Antibody variants against the mite allergen Der p 2

The target is Der p 2, the group 2 allergen of the house dust mite Dermatophagoides pteronyssinus. The site consists mostly of loops, with a few strand and helix residues.

Target sequence: DQVDVKDCANHEIKKVLVPGCHGSEPCIIHRGKPFQLEAVFEANQNTKTAKIEIKASIDGLEVDVPGIDPNACHYMKCPLVKGQQYDIKYTWNVPKIAPKSENVVVTVKVMGDDGVLACAIATHAKIRD

Starting antibody Fv: VH: QVQLQESGPGLVKPSETLSLTCTVSGFSISSLYWHWVRQAPGKGLEWLGVIRNSGDTEYNTPFTSRLTISVDTSKNQFSLKLSSVTAADTAVYYCARLESVSILHWGQGTLVTVSS VL: EIVLTQSPDFQSVTPKEKVTITCRASQSVGYNLHWYQQKPDQSPKLLIKHANTLESGIPSRFSGSGSGTDFTLTINSLEAEDAATYYCQQSQFTILTFGQGTKLEIK

The two are predicted to dock like this:
């Protein structure tokens, strides 16, 4: 269902959907299981490329997020046309040994040829078994 | 620039424990996932296991009874112990870092020979 | 466990020819399939990441394609220095696996 995220760009993201999660309620990422998300955004530029950049903080410490394919063009039809809406669906296979935490902040930025395409900060995620 | 260096004895007797250390420079071991991979002479690459700074590990199934991977964050090192070795464990052993989100960055490798 | 099966195991090739190596996964790995080159007595060297992204510093004669279960590494106009063993590797799941390797030799 639709979840609340903070915008860190110019409101290009129209909605973010995570099965089993709602609004600002805790959204559970289960270790060793797939985690699915969908995002809809409006392109702010014509661009041939789209690169996903992820930063995660767990208990205040920056950590890597393994197993992510950063090429957004694998998940939507590139090139992007300014003013058009695009729908990305992505499944992340969460490592079994990922840190468990109730204090997770994830920043996702998508970069095009001419700069930031979208930016979101998720603050309601929890990593559990 | 992150660099990985394997070290340890190059010769181990059968039935004994193979012990290697990977020293990491240019980056902190505490925030990333660290891997061991090996390659027997003339054979392909074989993933052994992974460790995180907490000591949490995951091992390739054939090795779960013999393999221990450990981490020493104060020395910026992680280690491999493989017990009860035989000639089949003769291999070049690589430590590796998961570079970028999905990409392994490899050490130079060290040959360990299991022989009487 | 994801099994990666490469084809062929071995190929003897003439310089300047096009070479194709395939990798088939036993179940989908999405785009999390990477290609490495390994020369004798050297560590594996990354060529292609996430199915089709060329690693920085790798010659443009190398390219990758595919998704899901079927992947291809292509070398357009083979050079003598390309004689090596090539491996695919998946990172879709926690346990990483490698293909058995494809050895290329120059005629």
């Amino acid at each position: 269902d639709q979840v609340d995220v903070k915008d860190c760009a110019n409101h290009e993201i129209k909605k973010v959907l995570v099965p089993g999660c709602h609004g600002s309620e805790p959204c559970i990422i289960h270790r060793g299981k797939p985690f699915q998300l969908e995002a809809v955004f409006e392109a702010n530029q014509n661009t041939k490329t789209a690169k996903i950049e992820i930063k995660a903080s767990i208990d205040g410490l920056e950590v890597d997020v393994p197993g992510i394919d950063p090429n957004a063009c694998h998940y939507m039809k590139c090139p992007l046309v300014k003013g058009q809406q695009y729908d990305i669906k992505y499944t992340w296979n969460v490592p079994k040994i990922a840190p468990k935490s109730e204090n997770v902040v994830v920043t996702v930025k998508v970069m095009g040829d001419d700069g930031v395409l979208a930016c979101a900060i998720a603050t309601h995620a929890k990593i559990r078994d | 620039q992150v660099q990985l260096q394997e070290s340890g004895p190059g010769l181990v007797k059968p039935s004994e424990t193979l012990s290697l250390t990977c020293t990491v420079s240019g980056f902190s071991i505490s925030s990333l996932y660290w891997h061991w991979v090996r390659q027997a002479p003339g054979k392909g690459l074989e993933w052994l296991g992974v460790i995180r700074n907490s000591g949490d590990t995951e091992y390739n199934t054939p090795f779960t009874s013999r393999l221990t991977i450990s981490v020493d964050t104060s020395k910026n090192q992680f280690s491999l112990k493989l017990s009860s070795v035989t000639a089949a464990d003769t291999a070049v052993y690589y430590c590796a870092r998961l570079e970028s989100v999905s990409i392994l960055h490899w050490g130079q490798g060290t040959l360990v020979t299991v022989s009487s | 466990e994801i099994v990666l099966t490469q084809s062929p195991d071995f190929q003897s090739v003439t310089p300047k020819e096009k070479v194709t190596i395939t990798c088939r996964a036993s179940q989908s790995v999405g785009y999390n399939l990477h290609w490495y080159q390994q020369k004798p007595d050297q560590s594996p060297k990354l060529l292609i990441k996430h199915a089709n992204t060329l690693e920085s510093g790798i010659p443009s004669r190398f390219s990758g394609s595919g998704s899901g279960t079927d992947f291809t590494l292509t070398i357009n106009s083979l050079e003598a220095e390309d004689a090596a063993t090539y491996y695919c590797q998946q990172s879709q799941f926690t346990i990483l696996t490698f293909g058995q390797g494809t050895k290329l030799e120059i005629k």

All structures and changes in binding described here are computed, not measured. Numbering is sequential along each chain. Antibody residues are marked VH or VL, and unmarked residues belong to the target. Each variant is made from the running best, initially the starting design.

What does VH V101W + VL H50Y + VL T94Y do? It scores below the start. VH Trp101 leaves Ile68 and Pro70 for Asp64 through Gly67, and the Ile68 backbone loses its hydrogen bonds from VL His50 and VH Ser102. The larger rings may fit this loop poorly.

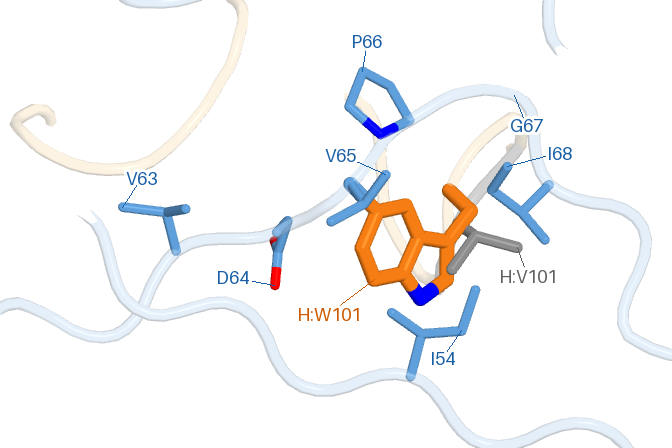
VH V101W beside target Asp64 through Ile68, with the old side chain gray, the new one orange and target residues blue. Dashes in these pictures mark polar contacts in a single prediction; only those that persist from model to model count as bonds in the text.

How does VH L98S + VL F93G + VL T94G fare? It is predicted to bind far worse. The changes remove the side chains of VH Leu98, which rested on Pro66, and VL Phe93, which lay against Asn93. Lost packing is a plausible cause, but the new complex cannot be modelled reliably.

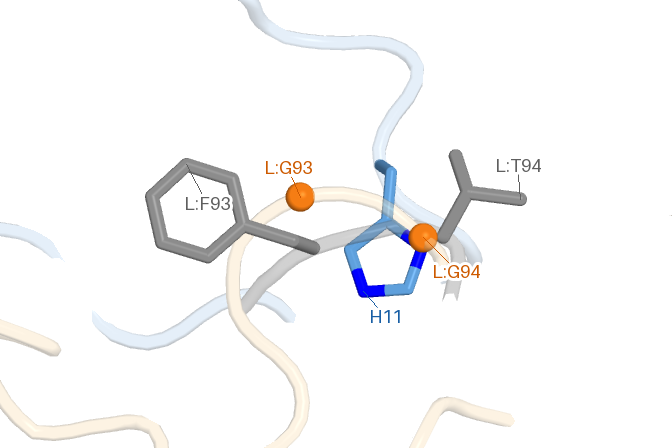
VL T94G + VL F93G with target His11, the old binder laid onto the new pose.

What about VH Y33I + VH L98F + VL S91A + VL F93H? This scores far below the start. VH Tyr33 had spanned Pro66 and Ile97, a reach that isoleucine may lack. However, the antibody's placement is now too uncertain to read new contacts or single out a change.

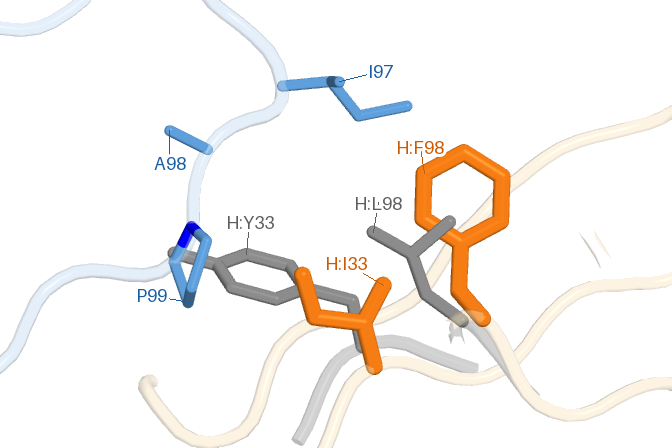
VH Y33I + VH L98F with target Ile97, Ala98 and Pro99, the old binder overlaid on the new pose.

Where does VH L32S + VH E99D + VL Y31A land? Far above the start, making it the running best. VH Leu32 had put a hydrocarbon against charged Asp64, whereas serine offers a hydrogen bond, probably a better match. VH Ser31 also gains a bond to the Glu62 backbone, and VH Asp56 a salt bridge to Arg31. VH Asp99 only grazes the target, while VL Ala31 keeps His74 and releases Tyr75. The three changes share the credit.

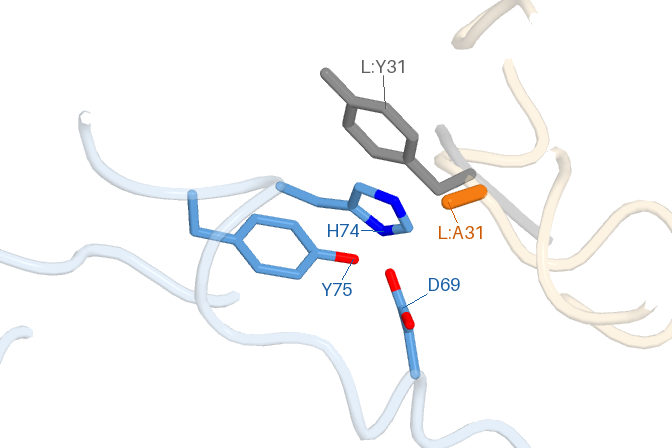
VL Y31A near target Asp69, His74 and Tyr75.

What follows from VH S31N + VH S32R + VH R52F? Predicted binding is slightly worse. VH Arg32 forms a salt bridge with Asp64, and the other two new residues reach Val63. But VH Phe52 cannot keep arginine's hydrogen bond to the Ile97 backbone, and the bridge to Arg31 disappears, perhaps outweighing the gains.

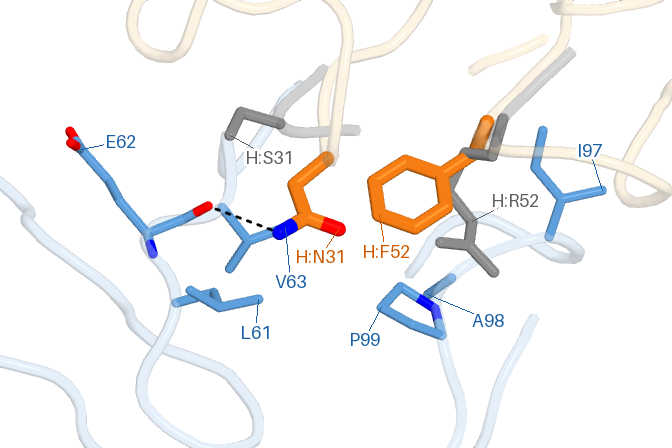
VH S31N + VH R52F with target Glu62, Val63, Ile97 and Pro99.

How does VH Y33W + VH T57F + VH V101W compare? It scores below the running best. Both tryptophans touch more of the target, while VH Phe57 stays peripheral. Meanwhile VH Val50, VH Glu58 and VH Leu98 lose contact with Ile97, Lys96 and Pro66, respectively, suggesting that the added bulk displaces existing packing.

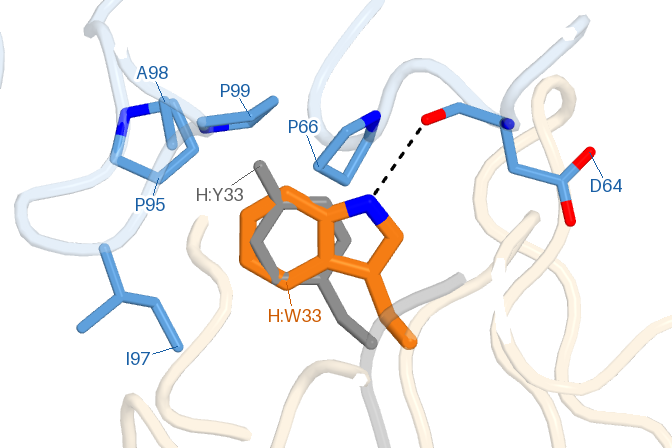
VH Y33W among target Asp64, Pro66, Pro95 and Ile97.

What happens with VH I29V + VH R52I + VH N53Y + VH V101T? It is predicted to bind slightly better, and all four changes carry forward. VH Ile52 gives up a backbone hydrogen bond but stays against Ile97 and Pro99. VH Tyr53 reaches Leu61 and Pro99, where asparagine made no lasting contact. Covering this nonpolar patch may explain the gain. VH Thr101 keeps Pro70, and VH Val29 lies outside the interface.

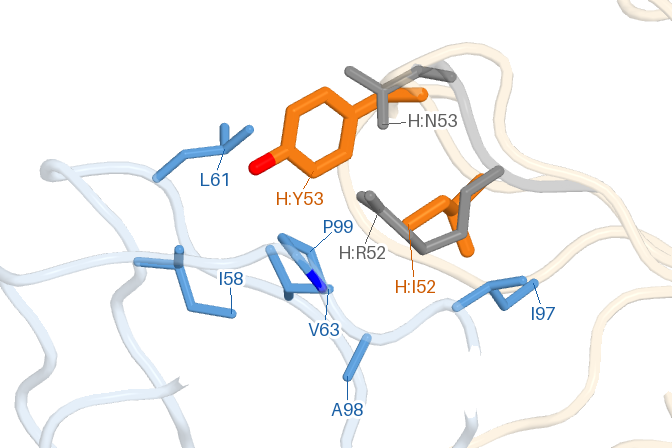
VH R52I + VH N53Y beside target Leu61, Ile97 and Pro99.

And VH S32P + VH I52R + VL A31Y? This falls far below the running best. The arginine and tyrosine recover their earlier contacts, but VH Pro32 loses the hydrogen bond to Asp64, and VH Ser31 loses its bonds to the Glu62 and Asp64 backbone. Proline has no hydrogen bond donor and restricts the main chain, so it may distort this pairing.

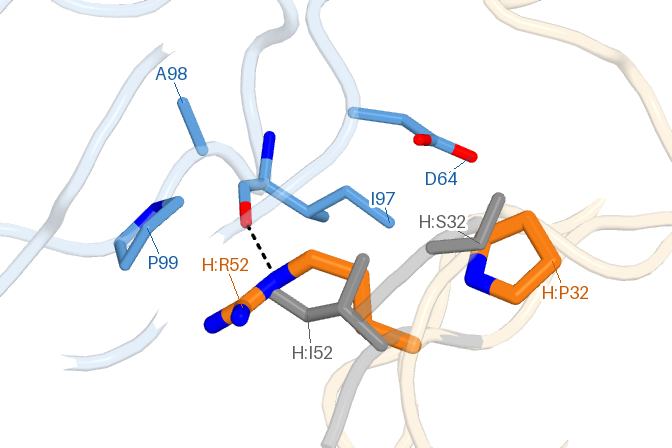
VH I52R + VH S32P with target Asp64, Ile97 and Pro99.

What is the effect of VH I52L + VH R97N + VH D99Y + VH T101K? The variant is predicted to bind far worse. The salt bridge from VH Arg97 to Asp64 goes, VH Tyr99 finds no stable partner, and VH Ser32 no longer packs against Asp64. VH Leu52 adds Ala98 and VH Lys101 bonds to the target backbone, but disruption around Asp64 may count for more.

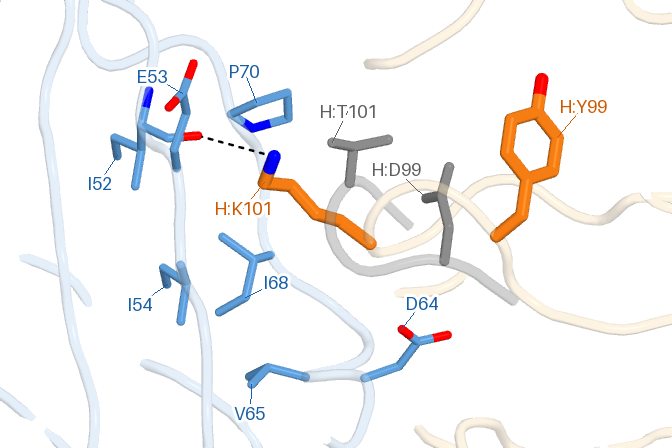
VH T101K + VH D99Y near target Ile52, Asp64, Ile68 and Pro70.

How does VH I103E + VL A31S + VL N52D score? About level with the running best, which stays in place. VL Ser31 adds a hydrogen bond to His74, VL Asp52 preserves one, and VH Glu103 remains off the target. Packing lost elsewhere, at Ile97 and Pro66, may offset the extra bond.

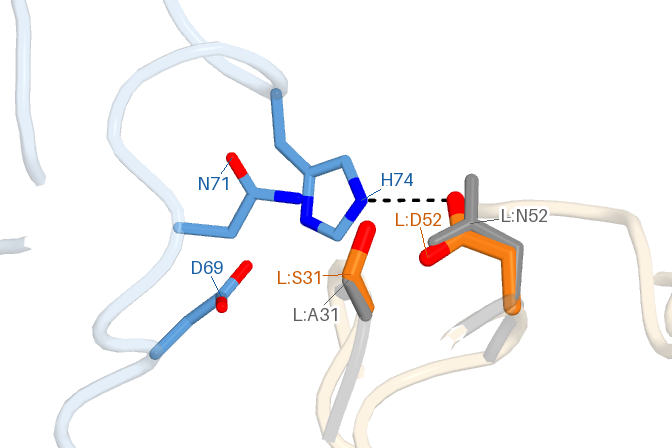
VL A31S + VL N52D beside target Asp69, Asn71 and His74.

What comes of VH I52R + VH L98S + VL F93G? Modelled binding is far worse. The replaced side chains had covered Ile97, Pro99, Pro66 and Asn93, so several areas of packing are altered together. No dependable pose emerges to show what takes their place.

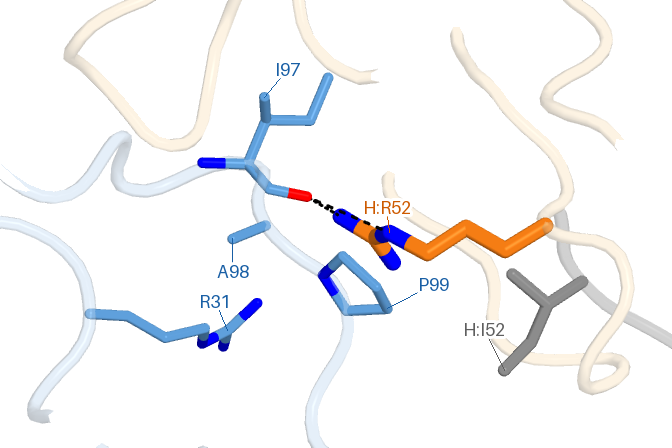
VH I52R with target Arg31, Ile97 and Pro99, the old binder superimposed on the new pose.

Where does VH S32P + VH T101I + VL T94D rank? It scores below the running best. VH Ile101 keeps Pro70, and VL Asp94 trades Pro66 for Lys96, bonding to its backbone. VH Pro32 again loses the bond to Asp64. This time VH Ser30 picks up Asp64 and VH Ser31 pairs with the Glu62 main chain, which may soften the loss.

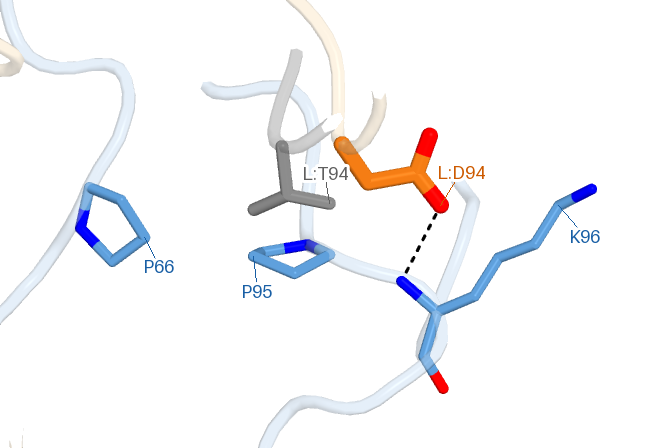
VL T94D near target Pro66, Pro95 and Lys96.

What does VH I52Y + VH Y53R + VL A31S bring? It is predicted to bind worse. VH Tyr52 retains Ile97 and Pro99, but VH Arg53 lets go of Leu61, and VH Asp56 loses Arg31 and Ile97. VL A31S appeared earlier in a neutral variant, so suspicion falls on the VH pair, which brings bulk and charge to a nonpolar patch.

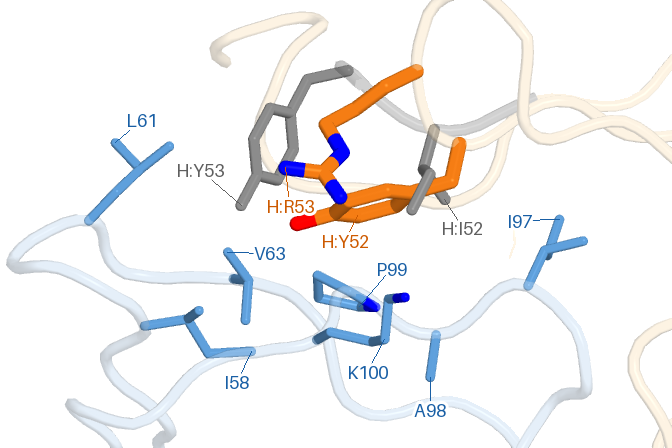
VH I52Y + VH Y53R with target Leu61, Ile97 and Pro99.

How about VH S54T + VL S91A + VL I95S? It scores slightly above the running best and replaces it. With its extra methyl group, VH Thr54 reaches Pro99, which serine did not hold. VL Ala91 still only brushes Gly67, and VL Ser95 makes no lasting contact. The added packing is a plausible explanation, though it is not tested alone.

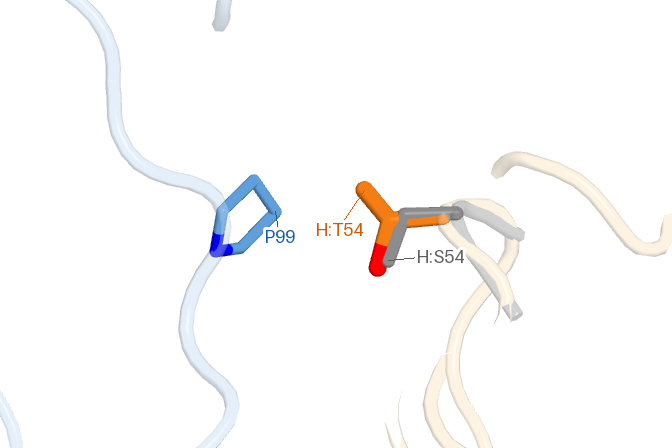
VH S54T beside target Pro99.

What results from VH S32P + VH I52Y + VH Y53R + VH T54S? Predicted binding is far worse. VH Tyr52 loses Ile97, while VH Arg53 and VH Ser54 both lose Pro99. Asp64 also loses its hydrogen bonds with VH Ser31 and the former VH Ser32. Polar pairing and nonpolar packing appear to suffer together.

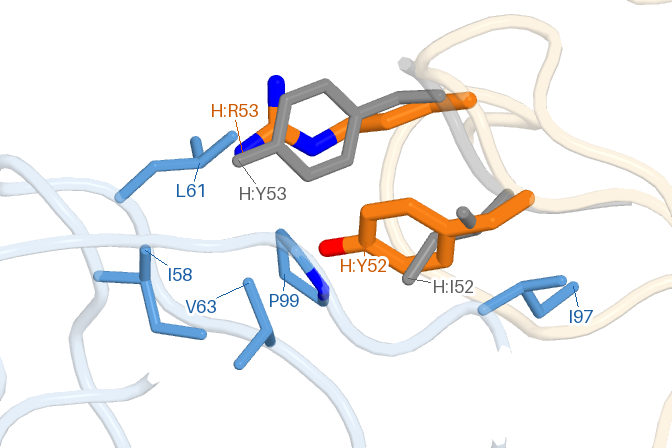
VH Y53R + VH I52Y near target Leu61, Val63, Ile97 and Pro99.

How does VH I52F + VH D99N + VL F93H do? It comes in below the running best. VH Phe52 adds Val63, but VH Tyr53 and VH Thr54 come off Pro99, as though the ring crowds its neighbours. VH Asn99 remains marginal and VL His93 keeps Asn93, so the contacts do not reveal any cost from those two.

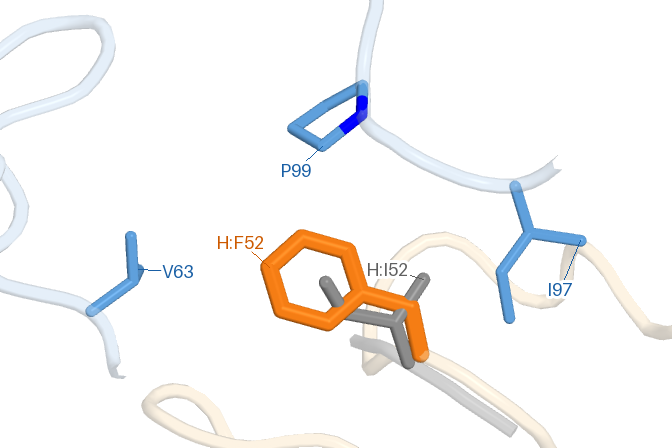
VH I52F among target Val63, Ile97 and Pro99.

What does VH V29I + VH L98E + VH I103E + VL N52D yield? Predicted binding is about unchanged, and the running best stands. VH Glu98 still lies against Pro66, presumably through its methylene groups, so leucine is not essential there. VL Asp52 keeps the bond to His74, and the other two positions stay clear of the target.

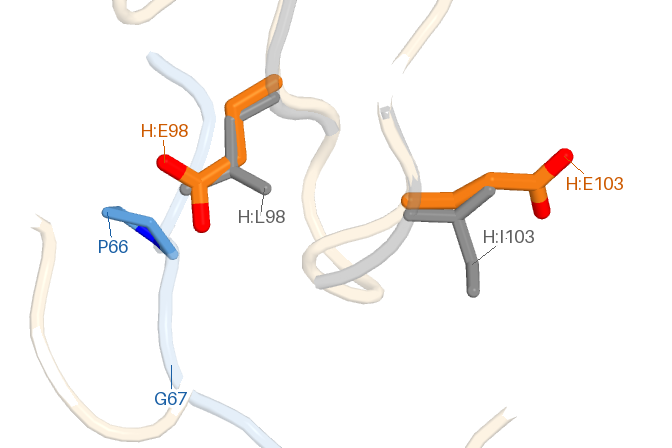
VH L98E + VH I103E with target Pro66 and Gly67.

Where does VH I52V + VH R97H + VL A91Y stand? It scores about the same and is not carried forward. VH Val52 preserves the packing on Ile97 and Pro99. VH His97 loses the salt bridge to Asp64, while VL Tyr91 gains Gly67 and Asp69, and VH Glu58 pairs with Lys96. The Asp64 bridge thus seems either dispensable or replaceable by gains elsewhere.

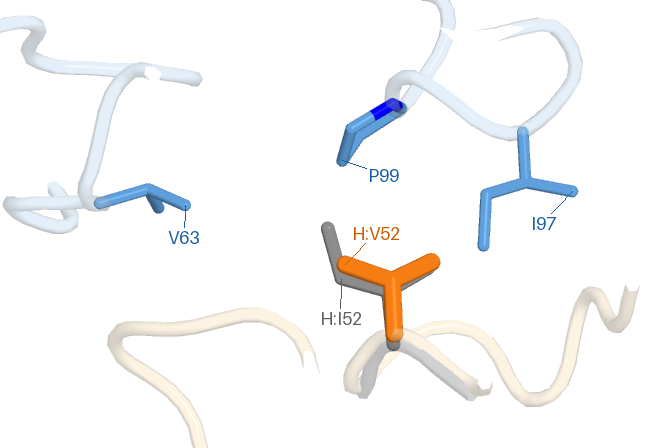
VH I52V beside target Val63, Ile97 and Pro99.

The overall best combines VH I29V + VH L32S + VH R52I + VH N53Y + VH S54T + VH E99D + VH V101T with VL Y31A + VL S91A + VL I95S. It is predicted to bind far better than the start, and its interface is modelled with confidence.

Its sequence: VH: QVQLQESGPGLVKPSETLSLTCTVSGFSVSSSYWHWVRQAPGKGLEWLGVIIYTGDTEYNTPFTSRLTISVDTSKNQFSLKLSSVTAADTAVYYCARLDSTSILHWGQGTLVTVSS VL: EIVLTQSPDFQSVTPKEKVTITCRASQSVGANLHWYQQKPDQSPKLLIKHANTLESGIPSRFSGSGSGTDFTLTINSLEAEDAATYYCQQAQFTSLTFGQGTKLEIK

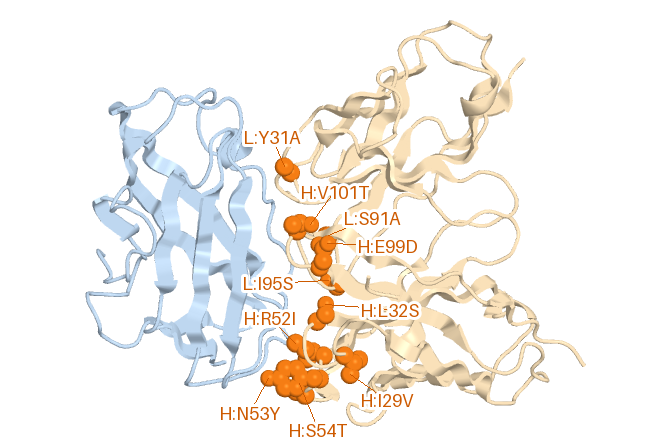
The whole final complex, with the target pale blue, the binder pale orange and side chains that differ from the start as orange spheres.

What does Der p 2 want from a binder? Since every variant combines changes, preferences at single positions are inferences. Along the loop from Glu62 to Ile68, the predictions favor small hydrogen-bonding residues: serines at VH 31, 32, 100 and 102 engage Asp64 and the exposed backbone. Nearby, aspartate at VH 99 accompanies the largest gain despite little direct contact.

On the patch formed by Leu61, Ile97 and Pro99, they favor compact, branched isoleucine or valine at VH 52, tyrosine at VH 53 and threonine at VH 54, with VH Asp56 meeting Arg31 at the edge. VH Tyr33 links Pro66 to Ile97, and either leucine or glutamate at VH 98 can cover Pro66. Threonine suffices at VH 101 against Pro70. His74 is served by a small residue at VL 31 and asparagine or aspartate at VL 52. VL Phe93, against Asn93, is worth keeping, as every variant replacing it scores lower.

The predictions argue against proline at VH 32, aromatic rings or a return to arginine at VH 52, arginine at VH 53, tryptophan at VH 101, and shrinking VH 98 and VL 93 together. They favor side chains that add contact while leaving their neighbours' packing and backbone hydrogen bonds intact.